Interviewer: The target is a DUF1330 domain-containing protein: MSKAYVVAEIQVTNADAYAEYRPLATASVAQYGGQFLVRGGTRVQKEGRDDAHNEGWRSVLVEFPSLQQAQLWYDSVEYAKAMEIRHANSIGRLFIVEGI

The starting nanobody, numbered sequentially along its chain, is: EVQLVESGGGLVQAGGSLRLFCAASGFTFSRYDIAWLRQAPGKRREWVAMIDLEGKPYYADSVKDRFTISRDNAKNTVSLQMNSLKPEDTAIYFCAAFPEEGLSPPEAQDHWGQGTQVTVSS

Backbone model:
């Protein structure tokens, strides 16, 4: 079974309100068997434009046992609580890719 | 060597109480959120409670007002006081530690205990 990877790039727009996202998101990932591989670690830009609007962007990479499991997590009631906080207090993108 | 060791599990009658403990070693405990998760036979793992590195607690709706999580950074321990226990609380309870954001390996690793059994009889 190929693993799957949640890839996200997030910029927080209201740090105080966003603070509850991390524990709730972490708990939901753990509940569905995910493992963080990148959690806002050091980012080194190699190519592409690095505008001032990208300041404060953080990268996240989460590995799940399968594409099905990653999708169950994303669609779960447990993540829904965290997702509301993220949507209200950040901008960015999140997608899931299947590995080899 | 990193370890998380749970203790305090056992058999209790419905309505009773138990206190679980999680003892940590081998990492900088104060830089981690600590959580309790549980898994009942044939069910998916379920988040129960978390206490962040600043000491703020969070609870799943199913245990809110019945369970209390606390941490002691001087002793590297977390406890979970479980009151008004119900048969549906029967599960293996796992302690887990999740690092603060922005850390790099080796510090940026999740840690898990082996679990302790809680059985609530009706």
């Amino acid at each position: 079974m190929s693993k799957a990877y949640v890839v996200a790039e997030i910029q927080v727009t209201n740090a105080d309100a966003y603070a509850e996202y991390r524990p709730l998101a972490t708990a939901s990932v753990a509940q569905y068997g995910g493992q963080f591989l990148v959690r806002g670690g050091t980012r080194v830009q190699k190519e592409g434009r690095d505008d001032a609007h990208n300041e404060g962007w953080r990268s996240v990479l989460v590995e799940f046992p399968s594409l099905q499991q990653a999708q169950l997590w994303y669609d779960s009631v447990e993540y829904a609580k965290a997702m509301e906080i993220r949507h209200a207090n950040s901008i960015g993108r999140l997608f899931i890719v299947e590995g080899i | 060597e990193v370890q998380l060791v749970e203790s305090g599990g056992g058999l209790v009658q419905a309505g009773g109480s138990l206190r679980l403990f999680c003892a940590a070693s081998g990492f900088t405990f104060s830089r981690y959120d600590i959580a309790w998760l549980r898994q009942a036979p044939g069910k998916r793992r379920e988040w129960v409670a978390m206490i962040d590195l600043e000491g703020k607690p969070y609870y799943a709706d199913s245990v809110k007002d019945r369970f209390t999580i606390s941490r002691d950074n001087a002793k590297n321990t977390v406890s979970l006081q479980m009151n008004s226990l119900k048969p549906e609380d029967t599960a293996i309870y796992f302690c887990a530690a999740f690092p603060e954001e922005g850390l790099s390996p080796p510090e940026a690793q999740d840690h898990w205990g082996q679990g302790t059994q809680v059985t609530v009889s009706s």

Designer: Every structure and outcome here is a computed prediction, without experimental confirmation.

Interviewer: Would swapping the starting nanobody for the L53I+Y58L+D110G variant improve our hit?

Designer: No, it's a predicted setback. In the binder's CDR2, Leu53 grazes target Arg22 and Tyr58 rests against target Glu20 and Pro23, while Asp110 in CDR3 forms a salt bridge with target Arg39. The variant has no reliable placement, and no single edit can be blamed.

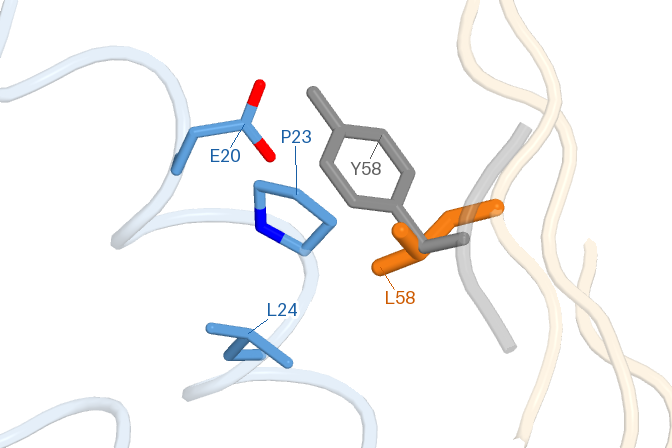
Y58L beside target Glu20, Pro23 and Leu24, with the old side chain gray, the new one orange and target residues blue. Only one of the repeated predictions is pictured each time, with dashes for its possible hydrogen bonds; some don't hold up in repeat predictions, and the text doesn't count them.

Interviewer: Is the L53S+Y58M+F98Y variant a stronger binder?

Designer: No, it's predicted to be weaker. Besides changing the same CDR2 pair, it adds a hydroxyl to CDR3's Phe98, which lies against target Thr26 and Ala30. The resulting pose is uncertain, and the three effects can't be separated.

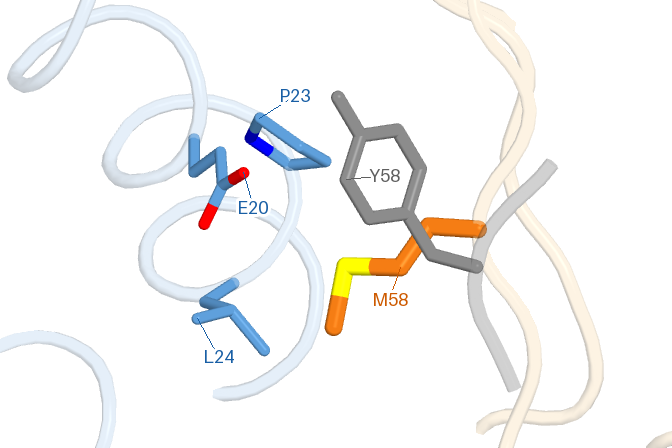
Y58M with target Glu20, Pro23 and Leu24.

Interviewer: How would you characterise the impact of D33A+F98Y+P99Y on the bound state?

Designer: The modelled bound state is destabilised. CDR1 loses Asp33, the charge partner of target Arg22. CDR3 gains that hydroxyl again, plus a bulky ring in place of Pro99, which touches target Arg39. Any of these could contribute, and no dependable pose emerges.

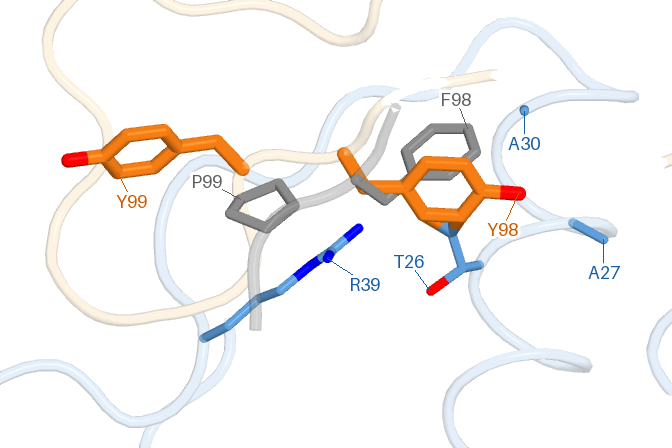
F98Y and P99Y with target Thr26, Ala27, Ala30 and Arg39.

Interviewer: I'm worried P99G might wreck binding. Should I be?

Designer: Yes, binding is predicted to worsen. Binder Pro99 leans on target Arg39 and hydrogen-bonds to it through the backbone. Glycine may loosen this version of CDR3, though the new contacts are too uncertain to read.

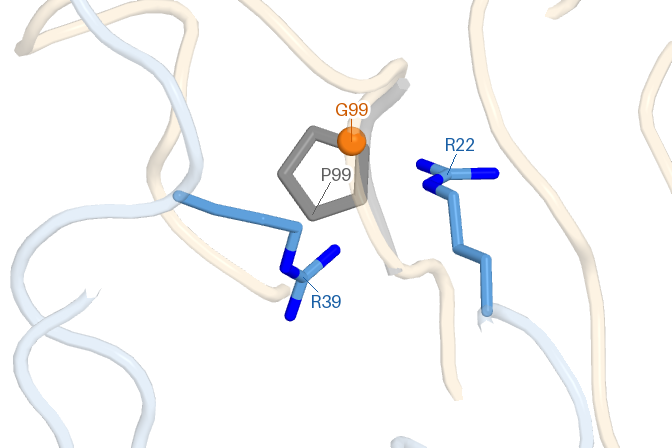
P99G with target Arg22 and Arg39.

Interviewer: Would moving to L53Q improve our hit?

Designer: No, a setback is expected. Binder Leu53 only brushes target Arg22, yet with polar glutamine there the nanobody has no clear placement. So light a contact doesn't readily explain the loss.

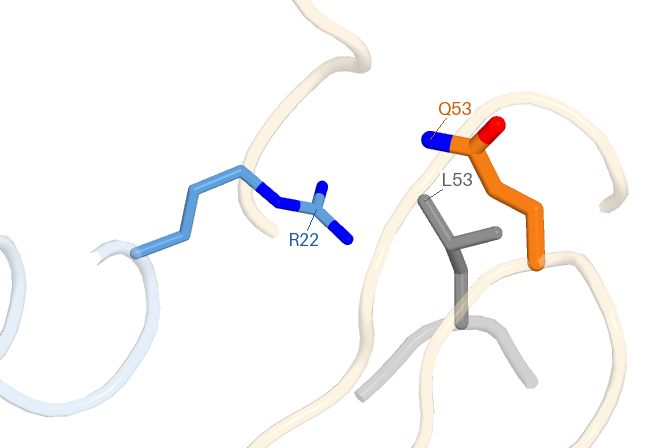
L53Q with target Arg22.

Interviewer: Is the Y58I variant a stronger binder?

Designer: No, it's computed to be weaker, so the starting design remains the baseline. Binder Tyr58 spans target Glu20 and Pro23. There is no trustworthy pose for isoleucine, but I infer that hydrophobicity alone can't replace tyrosine's broad ring and hydroxyl.

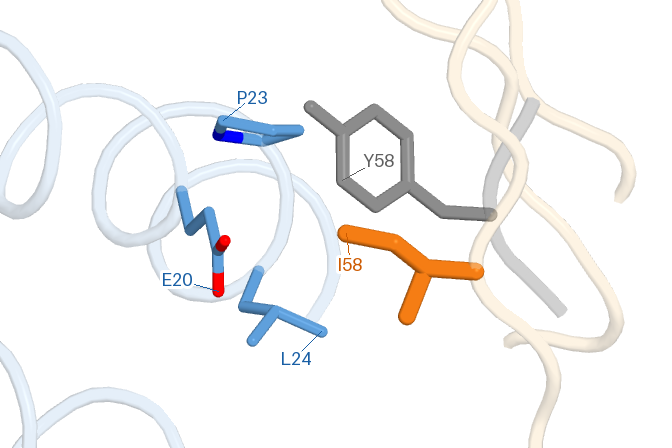
Y58I with target Glu20, Pro23 and Leu24.

Interviewer: What does M50L do to the bound state?

Designer: It greatly stabilises the predicted complex and becomes the baseline. Met50 in CDR2 touches Pro23 and Thr26 on a target helix, whereas leucine keeps only Pro23. The contacts alone don't explain the gain, but a branched, less flexible hydrophobic side chain may sit more comfortably against that helix.

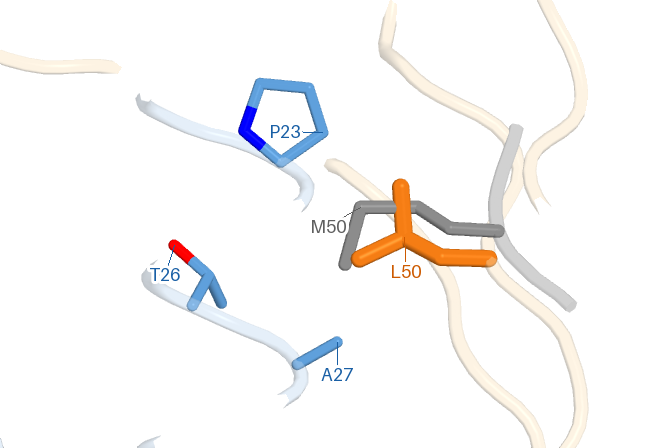
M50L with target Pro23, Thr26 and Ala27.

Interviewer: Should I worry that D52S might wreck binding?

Designer: No, it's predicted to enhance it, and it joins M50L in the baseline. Asp52 in CDR2 has no lasting target contact, and serine only grazes target Arg22. Its neighbours engage, however: binder Leu53 settles against that arginine, binder Glu54 forms a salt bridge with it, and binder Lys56 rests against target Glu20. A smaller, neutral residue may let the loop seat better.

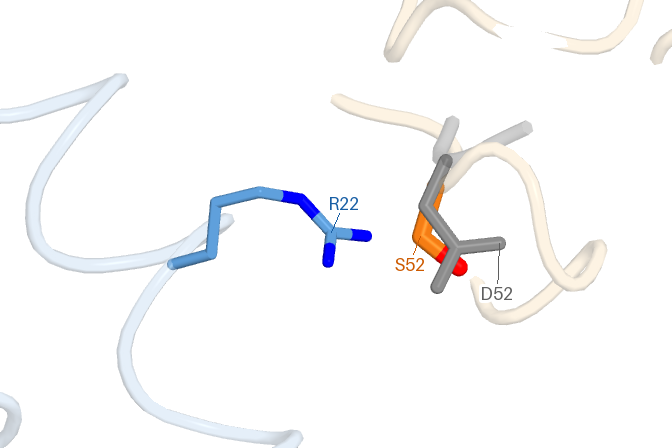
D52S with target Arg22.

Interviewer: Would swapping the baseline for the L50Q variant improve our hit?

Designer: No, it's a large predicted setback. Binder Leu50 meets the nonpolar ring of target Pro23, and with glutamine the pose becomes unreliable. Burying an amide there probably costs hydrogen bonds to water without replacing them.

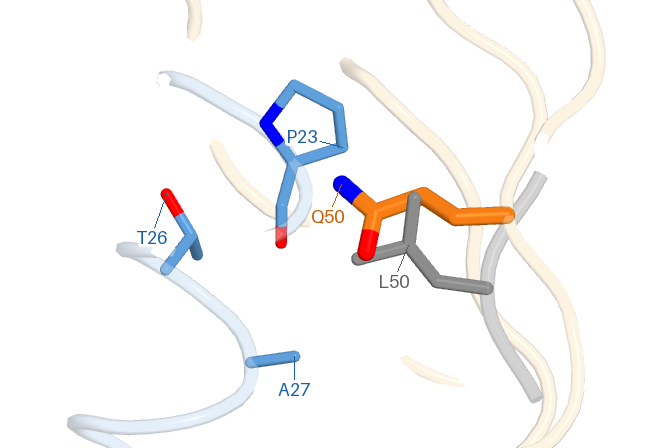
L50Q with target Pro23, Thr26 and Ala27.

Interviewer: Does P99G make a stronger binder on this baseline?

Designer: No, it's predicted to be far weaker. Glycine keeps proline's backbone hydrogen bond to target Arg39, so that contact doesn't account for the drop. Extra freedom in this loop remains a possible cause.

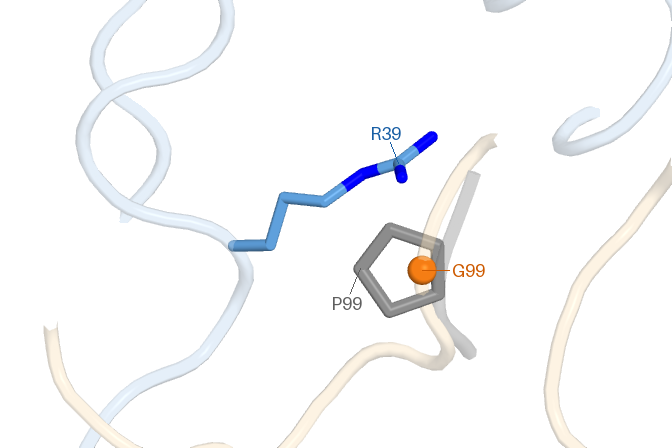
P99G with target Arg39.

Interviewer: How does E101N affect the bound state?

Designer: It's strongly destabilised in the prediction. Glu101 in CDR3 lies among target Arg22, Arg39 and Arg58, forming a salt bridge with the last. Shorter, neutral asparagine retains only the Arg22 contact, suggesting that this positive patch needs negative charge, reach or both.

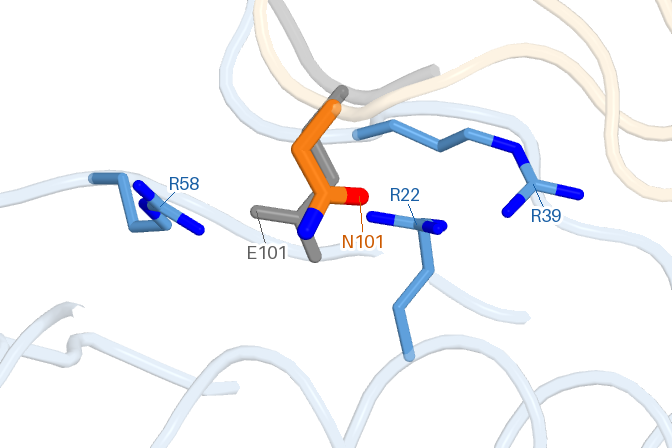
E101N with target Arg22, Arg39 and Arg58.

Interviewer: I'm worried K56R+Y58K+F98T might wreck binding. Should I be?

Designer: Yes, predicted binding worsens sharply. In the baseline, binder Lys56 pairs with target Glu20, while binder Tyr58 hydrogen-bonds to that glutamate and covers target Pro23 and Leu24. Binder Phe98 meets target Thr26 and Ala30. Arginine preserves the charge, so I suspect the two lost rings, but the edits aren't isolated and the pose is uncertain.

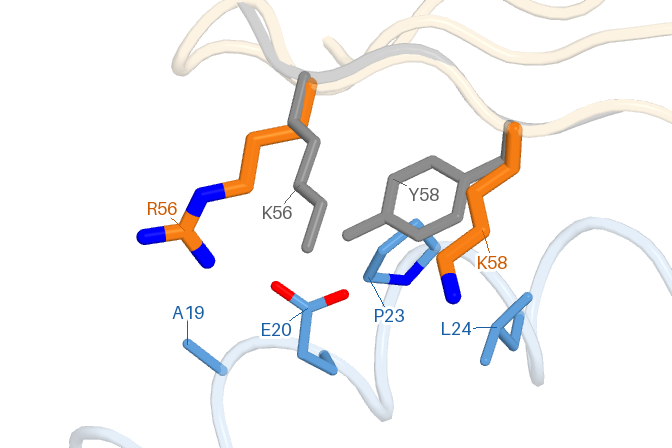
Y58K and K56R with target Ala19, Glu20, Pro23 and Leu24, the variant laid onto the earlier design's pose.

Interviewer: Would adopting Y32R+P99G+A108G improve our hit?

Designer: Yes, it's a predicted improvement, and all three edits enter the baseline. Position 32 in CDR1 makes no persistent target contact before or after. In CDR3, Gly99 keeps the backbone hydrogen bond to target Arg39, and Gly108 adds one where alanine had no steady contact. Binder Asp33, Leu50 and Phe98 also gain contact with target Pro23, Leu24 and Ala27, respectively. Glycine permits unusual backbone angles, so the loop may be reshaping around the arginine. No edit earns sole credit, but P99G, harmful alone, is at least tolerated in this company.

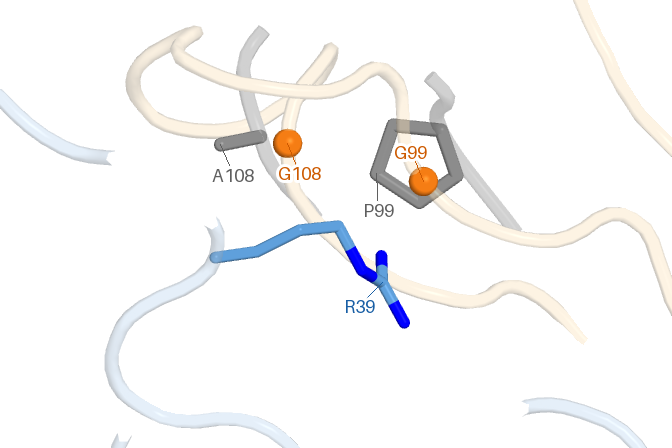
P99G and A108G with target Arg39.

Interviewer: Is the F98T+G99R+D110R variant a stronger binder?

Designer: No, it's modelled as much weaker. It removes the binder ring covering target Thr26, Ala27 and Ala30, and puts arginines at two positions that engage target Arg39, one replacing its salt-bridge partner. Lost packing and charge repulsion are both plausible, though no credible pose shows either.

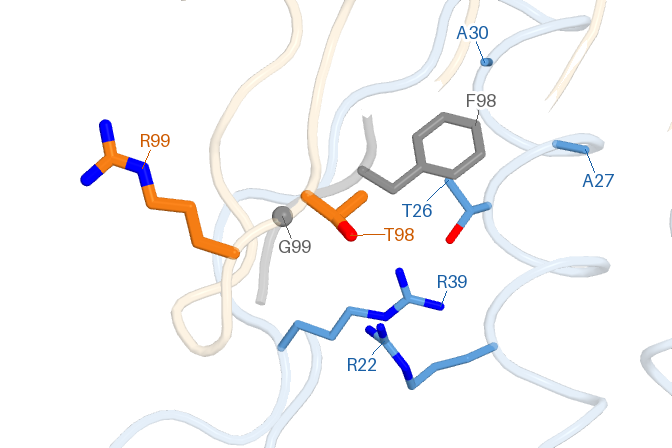
F98T and G99R with target Arg22, Thr26, Ala27, Ala30 and Arg39.

Interviewer: How would you characterise the bound state after D33Y+K56N+E101W?

Designer: It's predicted to be greatly destabilised. Binder Asp33, Lys56 and Glu101 form salt bridges with target Arg22, Glu20 and Arg58, respectively. All three charges go, and the two bulky rings may crowd the interface. The placement is unresolved, as is each edit's share.

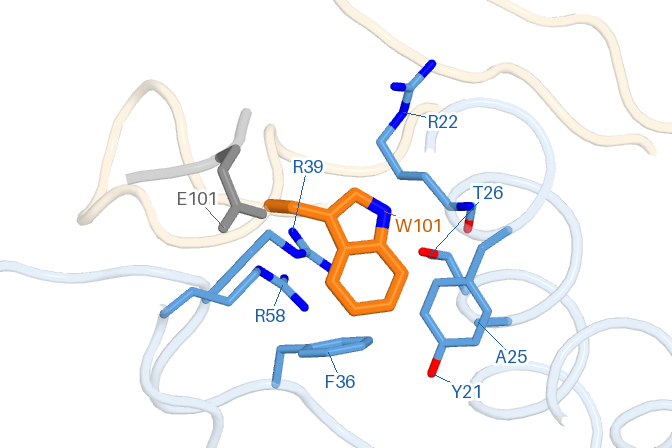
E101W with target Tyr21, Arg22, Ala25, Thr26, Phe36, Arg39 and Arg58, the variant laid onto the earlier design's pose.

Interviewer: Should I be concerned about L103H?

Designer: No, it seems to leave predicted binding alone, and the baseline keeps leucine. Leu103 in CDR3 has no sustained target contact, and histidine merely skims target Arg39. The position probably lies at the edge of the interface.

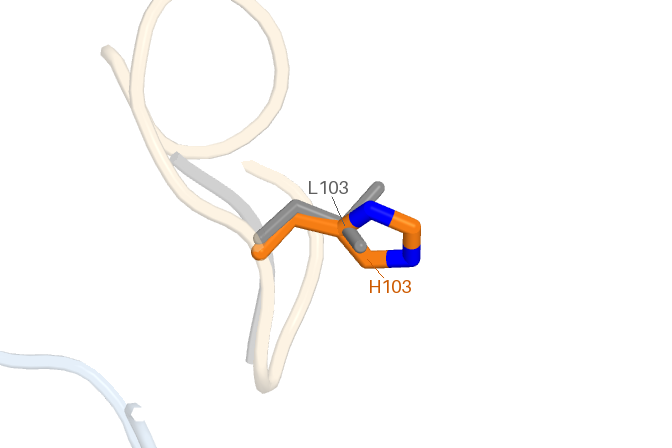
L103H, with no target residue close enough to be drawn.

Interviewer: Would trading the baseline for G108L improve our hit?

Designer: No, it's a major computed setback. Binder Gly108's backbone hydrogen bond to target Arg39 disappears, and leucine finds no steady replacement. Binder Asp33, Leu50 and Phe98 also lose their respective contacts with target Pro23, Leu24 and Ala27, although binder Tyr58 gains packing against target Glu20. Bulk here may block the loop's approach and shift the wider interface.

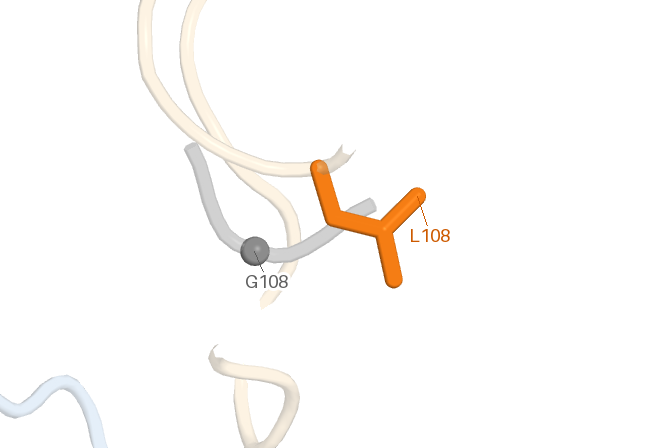
G108L, with no target residue close enough to be drawn.

Interviewer: Does the L53S variant bind more strongly?

Designer: No, it's expected to be weaker. Binder Leu53 now lies against target Arg22, which serine hardly reaches. Binder Asp33 loses target Pro23, and binder Leu50 loses target Leu24 and Ala27, while binder Tyr58 gains packing against target Glu20. Together with L53Q, this suggests that a nonpolar side chain here helps seat CDR2.

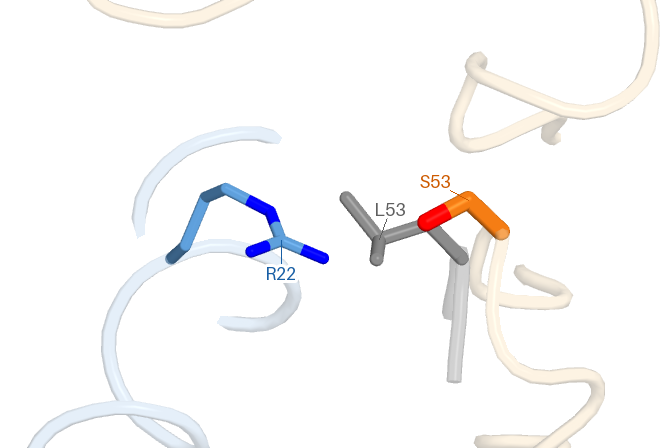
L53S with target Arg22.

Interviewer: What is the impact of D33S on the bound state?

Designer: The modelled complex is severely destabilised. Binder Asp33 touches target Arg22 and Pro23 and forms a salt bridge with the arginine. Serine leaves no convincing pose, probably because its short, neutral side chain can't replace that charge pairing.

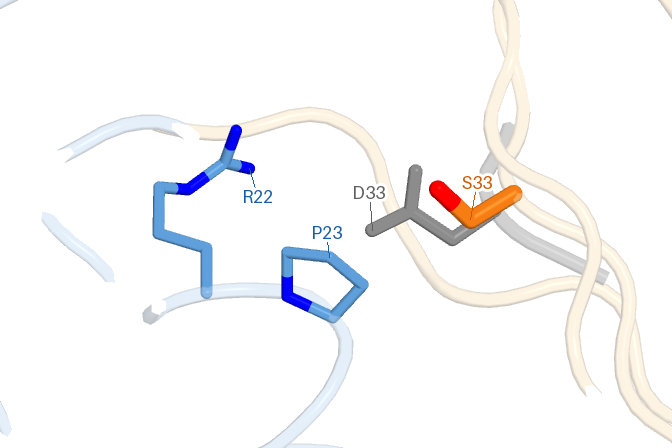
D33S with target Arg22 and Pro23.

Interviewer: Which design comes out best overall?

Designer: The one carrying Y32R+M50L+D52S+P99G+A108G. It's predicted to be far better than the start, with a confidently modelled interface. Its sequence is: EVQLVESGGGLVQAGGSLRLFCAASGFTFSRRDIAWLRQAPGKRREWVALISLEGKPYYADSVKDRFTISRDNAKNTVSLQMNSLKPEDTAIYFCAAFGEEGLSPPEGQDHWGQGTQVTVSS

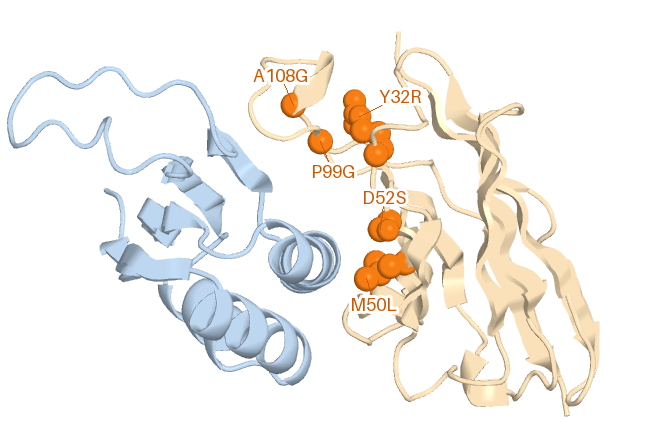
The whole final complex, with the target pale blue, the binder pale orange and side chains that differ from the start as orange spheres.

Interviewer: What does this target want from a binder?

Designer: The predictions favor nonpolar and aromatic cover for the target's helical face. Binder Leu50 meets target Pro23, Leu24 and Ala27, and fares better than methionine or glutamine. Binder Tyr58 supplies a ring and a hydrogen bond to target Glu20. Binder Phe98 covers target Thr26, Ala27 and Ala30, though no variant changes it alone. The unedited framework residues Leu37, Arg45, Glu46, Trp47 and Trp112 extend the interface around target Ala30 and Gln31.

Around that surface, they favor complementary charges: binder Asp33 and Glu54 for target Arg22, binder Lys56 for target Glu20, binder Glu101 for target Arg58, and binder Asp110 for target Arg39. Single edits support Asp33 and Glu101 most directly. They also favor small Ser52 beside nonpolar Leu53 in CDR2, and a CDR3 whose Gly99, Gly102 and Gly108 offer their backbones to target Arg39.

On the binder, the predictions argue against neutralising positions 33 or 101, putting polar residues at 50 or 53, removing the ring at 58, or adding bulk at 108. Glycine at 99 fares well only alongside Y32R+A108G, so those edits are best carried together.